Student: What is the target, and where does the binder sit on it?

Tutor: It is an MmcQ/YjbR family DNA-binding protein from an unclassified Phenylobacterium, possibly just one domain of it. A nanobody sits on a mostly helical surface. Every structure and binding effect here is a computational prediction, with nothing measured.

Student: These are the sequences, numbered straight along each chain rather than by an antibody scheme.

Target: MTEAEFRALCLSFPDAVEGFNMGSTYFKANGKDLARLLGGGRAYFTGVPVEEVEMLVEAEPGTYWADNHYKNARCVVAQLEPLSAEVARGFLERRFRQVAKKAVLKAWEG

Starting nanobody: DVQLQESGGGLVQAGGSLRLSCAASGSISRFDSMGWWRQAPGKEREFVARIFISGVSKLADSVKGRFTISIDSAENTLALQMNRLKPEDTAVYYCFARSYTDYWGQGTQVTVSS

Modelled complex:
């Protein structure tokens, strides 16, 4: 997926806001990190189980890697180009459920 | 609360195929992972396969190359495709999901006759 598609997907979540810091774009929901655009067609996902991070890096080392800058074992960096919208949405939905208030989740689900 | 319901079990001849499905009562995006475990009579429950929302998966060595685990987010289901079945695969197969706590299905019988 493209950076523009990823940005639109992040902002599709309730109360999602975009900000900029130190050359990267971050997206927040309920005041907490949802995801980031790192530049160079890369995305940062957080709230990812450590075992999943390890398995992703092992299985697809050209697409995923463990981040060495944010000191967060529960995160993975991914190339956007080979990443499907379905997979990206899965990461984002899981994180959104971790950070959103109960009332927002209930309204969002339907 | 969360309910997991298996389907697709049954009797099959050795070398045949079955596809197990597990439907969840809530969105599967709430789980860290989902998977399948199995238990043969008189044996301990053993790991078969596990998958995360990203699609990354792991299979037990005894089923690698024969079984495939998948998630269908649109249908909110977990599946296990079982090919080249052997009599040793005979067991009750349990759907499993993990988040804050563990959730188990009731199990579905798979019987492989020689």
């Amino acid at each position: 997926m493209t950076e523009a598609e990823f940005r639109a997907l992040c902002l599709s979540f309730p109360d999602a806001v975009e900000g900029f810091n130190m050359g990267s774009t971050y997206f927040k929901a309920n005041g907490k990190d949802l995801a980031r655009l790192l530049g160079g067609g890369r995305a940062y996902f957080t709230g990812v189980p450590v075992e999943e991070v390890e398995m992703l890096v092992e299985a697809e080392p050209g697409t995923y890697w463990a981040d060495n800058h944010y000191k967060n074992a529960r995160c993975v960096v991914a190339q956007l180009e080979p990443l499907s919208a379905e997979v990206a949405r899965g990461f984002l939905e899981r994180r959104f459920r971790q950070v959103a208030k109960k009332a927002v989740l209930k309204a969002w689900e339907g | 609360d969360v309910q997991l319901q298996e389907s697709g079990g049954g009797l099959v001849q050795a070398g045949g195929s079955l596809r197990l499905s597990c439907a969840a009562s809530g969105s599967i995006s709430r789980f860290d992972s989902m998977g399948w475990w199995r238990q043969a009579p008189g044996k301990e429950r053993e790991f078969v396969a596990r998958i995360f929302i990203s699609g990354v998966s792991k299979l037990a060595d005894s089923v690698k190359g024969r079984f495939t685990i998948s998630i269908d987010s649109a249908e909110n289901t977990l599946a296990l495709q079982m090919n080249r079945l052997k009599p040793e695969d005979t067991a009750v197969y349990y759907c499993f999901a993990r988040s804050y706590t563990d959730y188990w299905g009731q199990g579905t019988q798979v019987t492989v006759s020689s």

Mutations are always in the nanobody, and each trial is compared with the running best. What does V56A do in CDR2?

Tutor: It is predicted to weaken binding greatly. Val56 rests against the target's Met55 and Leu56, and with alanine the model cannot place the binder reliably. The smaller side chain probably leaves that hydrophobic patch underfilled.

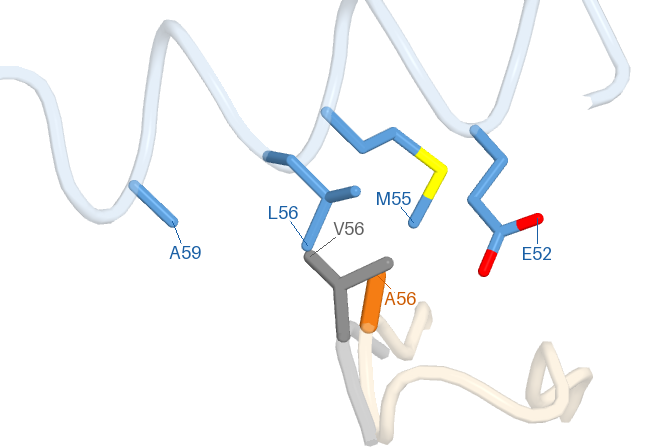
V56A beside the target's Glu52, Met55, Leu56 and Ala59, with the old side chain gray, the new one orange and target residues blue. Only one of the repeated predictions is pictured each time, with dashes for its possible hydrogen bonds; the text follows the consensus of the predictions, so the two can differ.

Student: And F31L, in CDR1?

Tutor: A large predicted loss, with no dependable binding position. Phe31 only grazes the target's Arg94, so its contacts don't explain this.

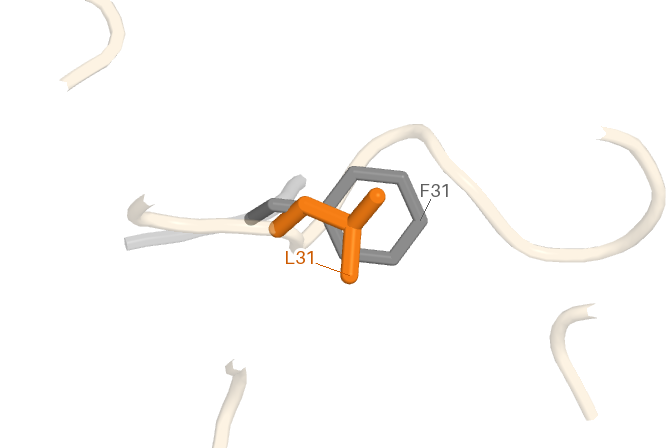
F31L, with no target residue close enough to draw.

Student: What about S27R, D32N, R50K and F52V together?

Tutor: The variant is far less likely to bind, by the model. Originally, Ser27 hydrogen-bonds to the target's Arg97, Asp32 lies against its Pro49, and Arg50 forms a salt bridge with its Glu51. Phe52 spreads over the target's Pro49, Glu51, Glu52 and Met55. The new placement is uncertain, and no single mutation can be blamed.

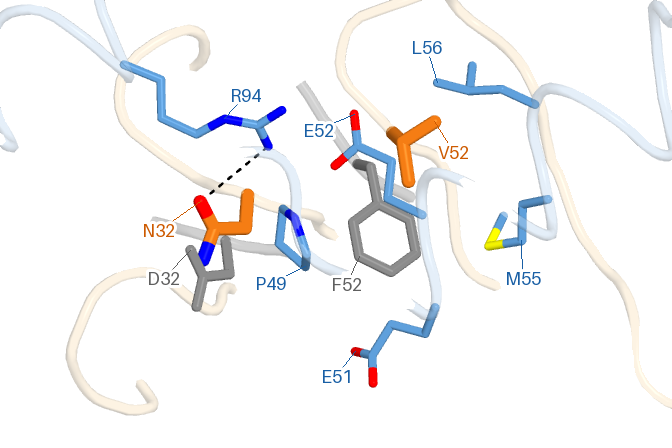
F52V and D32N near the target's Pro49, Glu51, Glu52, Met55, Leu56 and Arg94.

Student: How do F31T, S54R, S57Y and K58R fare as a set?

Tutor: They are predicted to impair binding severely, leaving no trustworthy arrangement. Phe31, Ser57 and Lys58 hardly meet the target. Ser54, however, hydrogen-bonds to the target's Glu52 through both backbone and side chain, and nestles against its Leu56 and Phe91. Arginine may not fit there, though this trial doesn't isolate it.

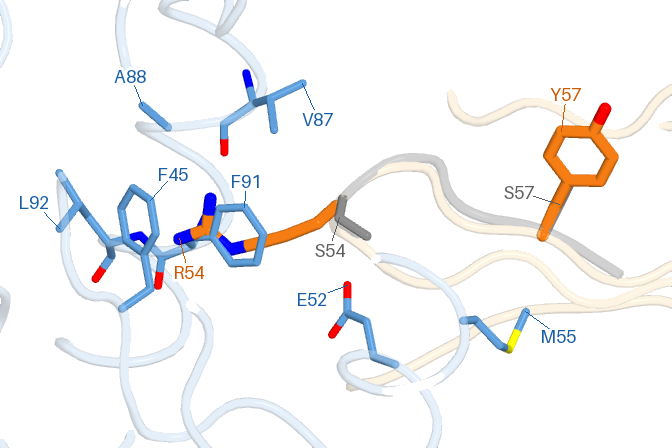
S54R and S57Y laid onto the earlier design's pose, near the target's Glu52, Met55, Val87 and Phe91.

Student: What does F52I do?

Tutor: It is predicted to be very harmful, and the model no longer settles on a complex. Isoleucine is hydrophobic too, but probably cannot cover the target from Pro49 to Met55 as the flat ring does.

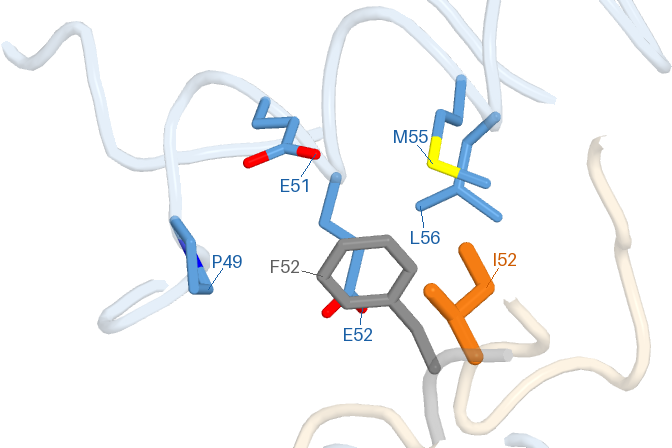
F52I beside the target's Pro49, Glu51, Glu52, Met55 and Leu56.

Student: And V56L?

Tutor: Another large predicted loss, with the docking in doubt. Since smaller and larger side chains both fare badly, the target's Met55 and Leu56 seem to suit valine's particular size and branching.

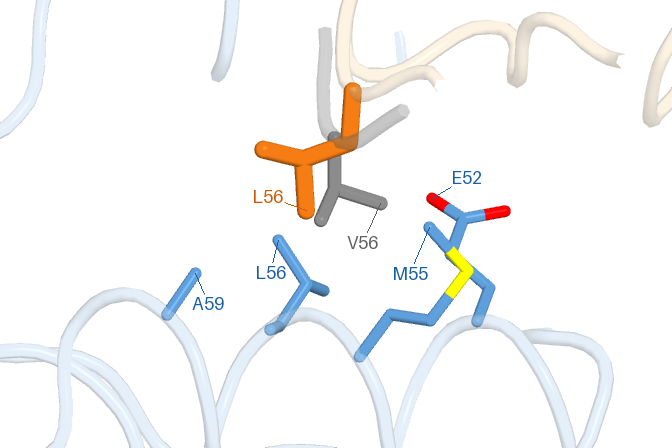
V56L beside the target's Glu52, Met55, Leu56 and Ala59.

Student: What happens with D32F?

Tutor: Binding is predicted to weaken sharply. Asp32 sits against the target's Pro49, while the variant has no reliable placement. A bulky, uncharged ring may be a poor match for that spot.

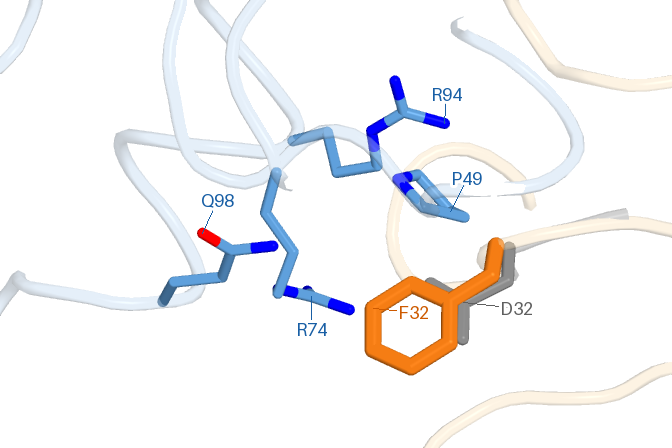
D32F near the target's Pro49, Arg74, Arg94 and Gln98.

Student: How about S54L?

Tutor: The model makes binding much less likely and finds no convincing fit. Leucine lacks the hydroxyl that bonds to the target's Glu52, and may crowd its Leu56 and Phe91.

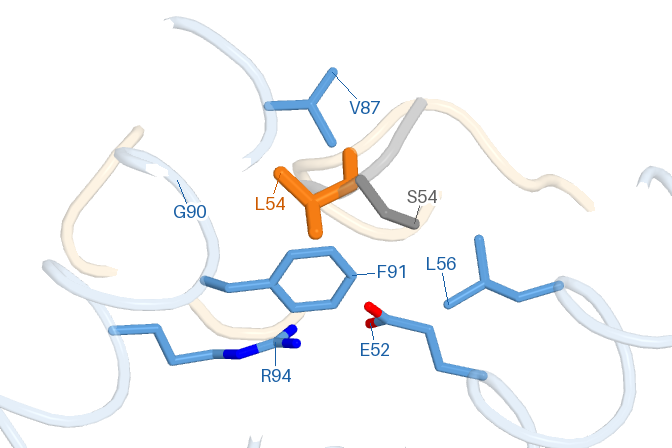
S54L among the target's Glu52, Leu56, Val87, Gly90, Phe91 and Arg94.

Student: What does S29Y do in CDR1?

Tutor: It is predicted to improve binding, and becomes the running best. Ser29 hydrogen-bonds to the target's Arg97, whereas Tyr29 lies against its Gly90 and Glu93. Glycine has no side chain, which plausibly leaves room for a ring on the helix. The binder's framework Ser73 also gains a hydrogen bond to the target's Glu86.

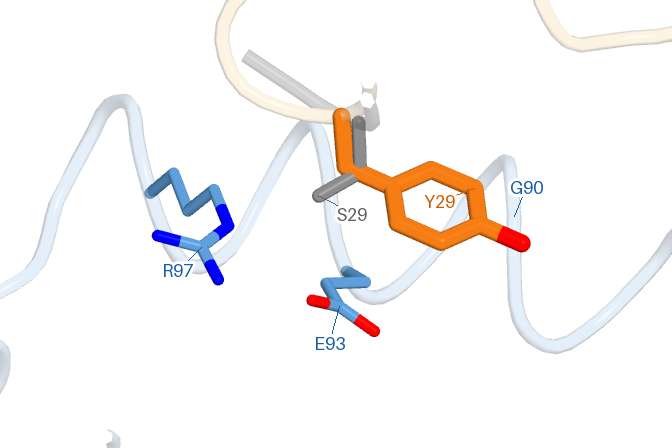
S29Y with the target's Gly90, Glu93 and Arg97.

Student: With Tyr29 in place, what about S54G?

Tutor: A plain predicted loss. Glycine keeps the backbone hydrogen bond to the target's Glu52, but gives up the side-chain bond and the contact with its Leu56 and Phe91. Serine's small side chain seems to do real work.

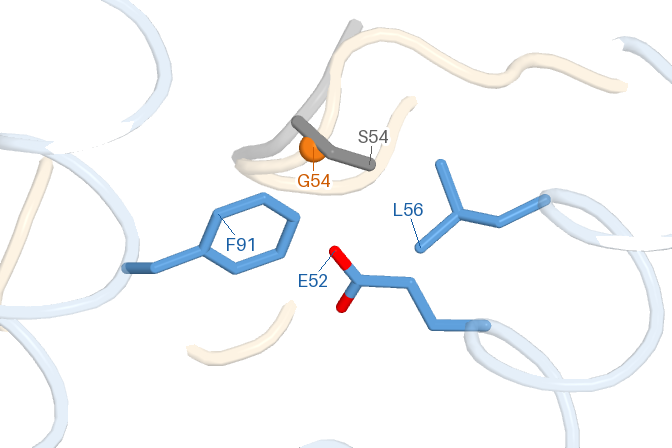
S54G near the target's Glu52, Leu56 and Phe91.

Student: And S57F?

Tutor: It is predicted to be harmless but no help, so it isn't kept. Serine and phenylalanine alike only brush the target's Met55.

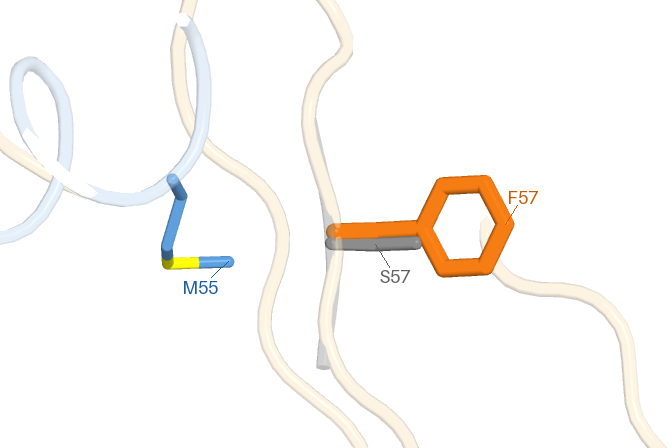
S57F near the target's Met55.

Student: What comes of F52A?

Tutor: It is predicted to impair binding heavily. A methyl group can hardly replace the ring's broad contact with the target's Pro49, Glu51, Glu52 and Met55, and the binder's position becomes uncertain.

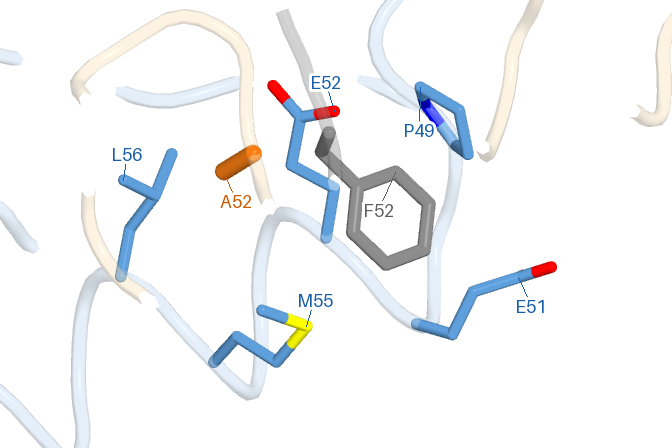
F52A beside the target's Pro49, Glu51, Glu52, Met55 and Leu56.

Student: And F52W?

Tutor: This is predicted to weaken binding, plainly but not drastically. Tryptophan still meets the target's Glu51, Glu52 and Met55, but loses Pro49. The surface appears to favor an aromatic ring, with phenylalanine the better shape.

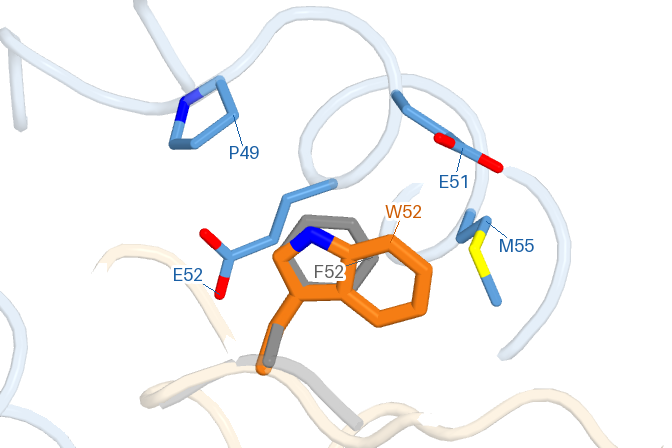
F52W with the target's Pro49, Glu51, Glu52 and Met55.

Student: What about Y29Q, I53H, S54K and K58G combined?

Tutor: The predicted loss is large, and no credible complex emerges. The set replaces Tyr29 and Ser54, as well as Ile53, which leans on the target's Gly90 and Arg94, and the peripheral Lys58. Their separate effects can't be untangled.

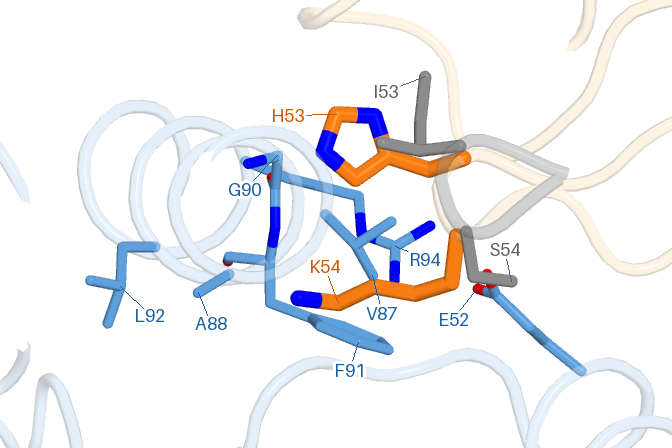
S54K and I53H laid onto the earlier design's pose, near the target's Glu52, Gly90, Phe91 and Arg94.

Student: What does R50Y do in CDR2?

Tutor: It is predicted to strengthen binding, and joins Tyr29 in the running best. Arginine's salt bridge to the target's Glu51 gives way to a hydrogen bond, and the ring presses against Glu51 and Met55. A polar link plus buried surface may be worth more here than an exposed charge pair.

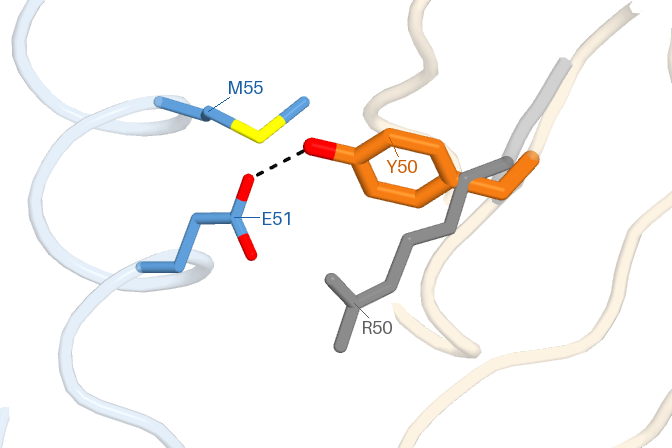
R50Y with the target's Glu51 and Met55.

Student: And R30S, G55R, R98K and D102E on top of that?

Tutor: Together they give a predicted gain, and all are carried forward. Gly55 has no stable contact, but Arg55 forms a salt bridge with the target's Glu86. The binder's position 30 skims the target's Arg97 either way, and its CDR3 positions 98 and 102 make no lasting contact. The binder's Asp32 loses a backbone hydrogen bond to the target's Arg94. The salt bridge is a plausible cause of the gain, but no trial isolates it.

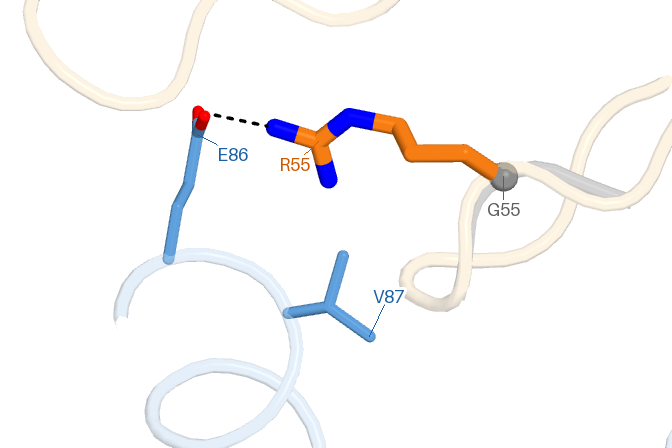
G55R with the target's Glu86 and Val87.

Student: How does S57F fare in this background?

Tutor: Predicted binding is essentially unchanged, and Ser57 stays. Again, the ring makes only glancing contact with the target's Met55.

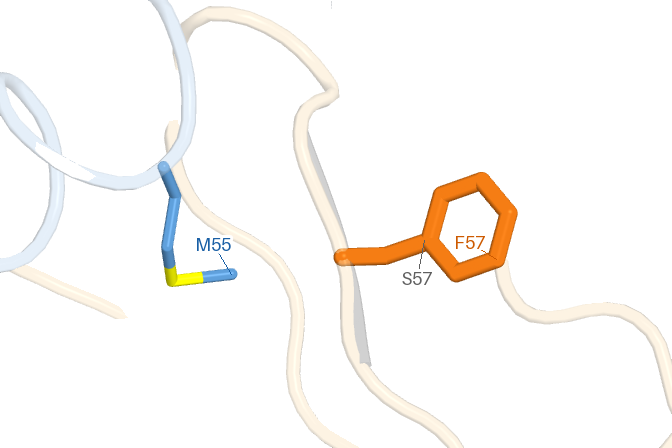
S57F near the target's Met55.

Student: And F31L here?

Tutor: It is predicted to be neutral, and isn't kept. Either residue just grazes the target's Arg94. The same mutation is a large predicted loss in the starting design, so perhaps the newer interface is more tolerant, but the contacts don't say why.

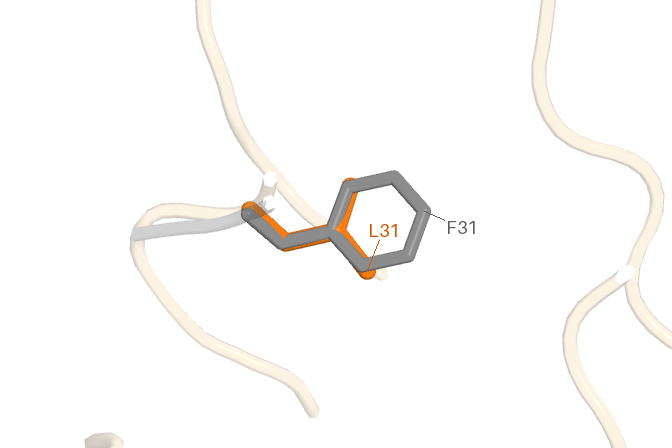
F31L, with no target residue near enough to show.

Student: Which design is best overall?

Tutor: The one carrying S29Y, R30S, R50Y, G55R, R98K and D102E. It is far more likely to bind than the start, by the model, and its interface is predicted with confidence.

Final nanobody: DVQLQESGGGLVQAGGSLRLSCAASGSIYSFDSMGWWRQAPGKEREFVAYIFISRVSKLADSVKGRFTISIDSAENTLALQMNRLKPEDTAVYYCFAKSYTEYWGQGTQVTVSS

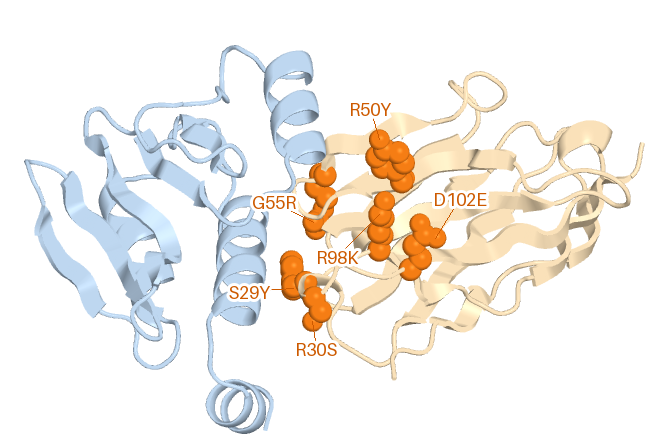
The final complex, with the target pale blue, the binder pale orange and side chains that differ from the start as orange spheres.

Student: So what does this target want from a binder?

Tutor: The predictions favor a closely fitted CDR2. That means phenylalanine at 52 over the target's Pro49, Glu51, Glu52 and Met55, serine at 54 bonding to its Glu52, and valine at 56 against its Met55 and Leu56. Ile53 covers the target's Gly90 and Arg94, though it is never changed alone.

Around that core, they favor tyrosine at 29 against the target's Gly90 and Glu93, and tyrosine at 50 against its Glu51 and Met55. Arginine at 55, paired with the target's Glu86, looks useful but is less certain. The binder's Ser27 and Ser73 add hydrogen bonds to the target's Arg97 and Glu86, respectively.

They disfavor resizing the binder's 52, 54 or 56, even with similar chemistry, and putting phenylalanine at 32. Extra bulk at 57 brings no predicted gain, and position 31 needs care, because its tolerance depends on the rest of the design.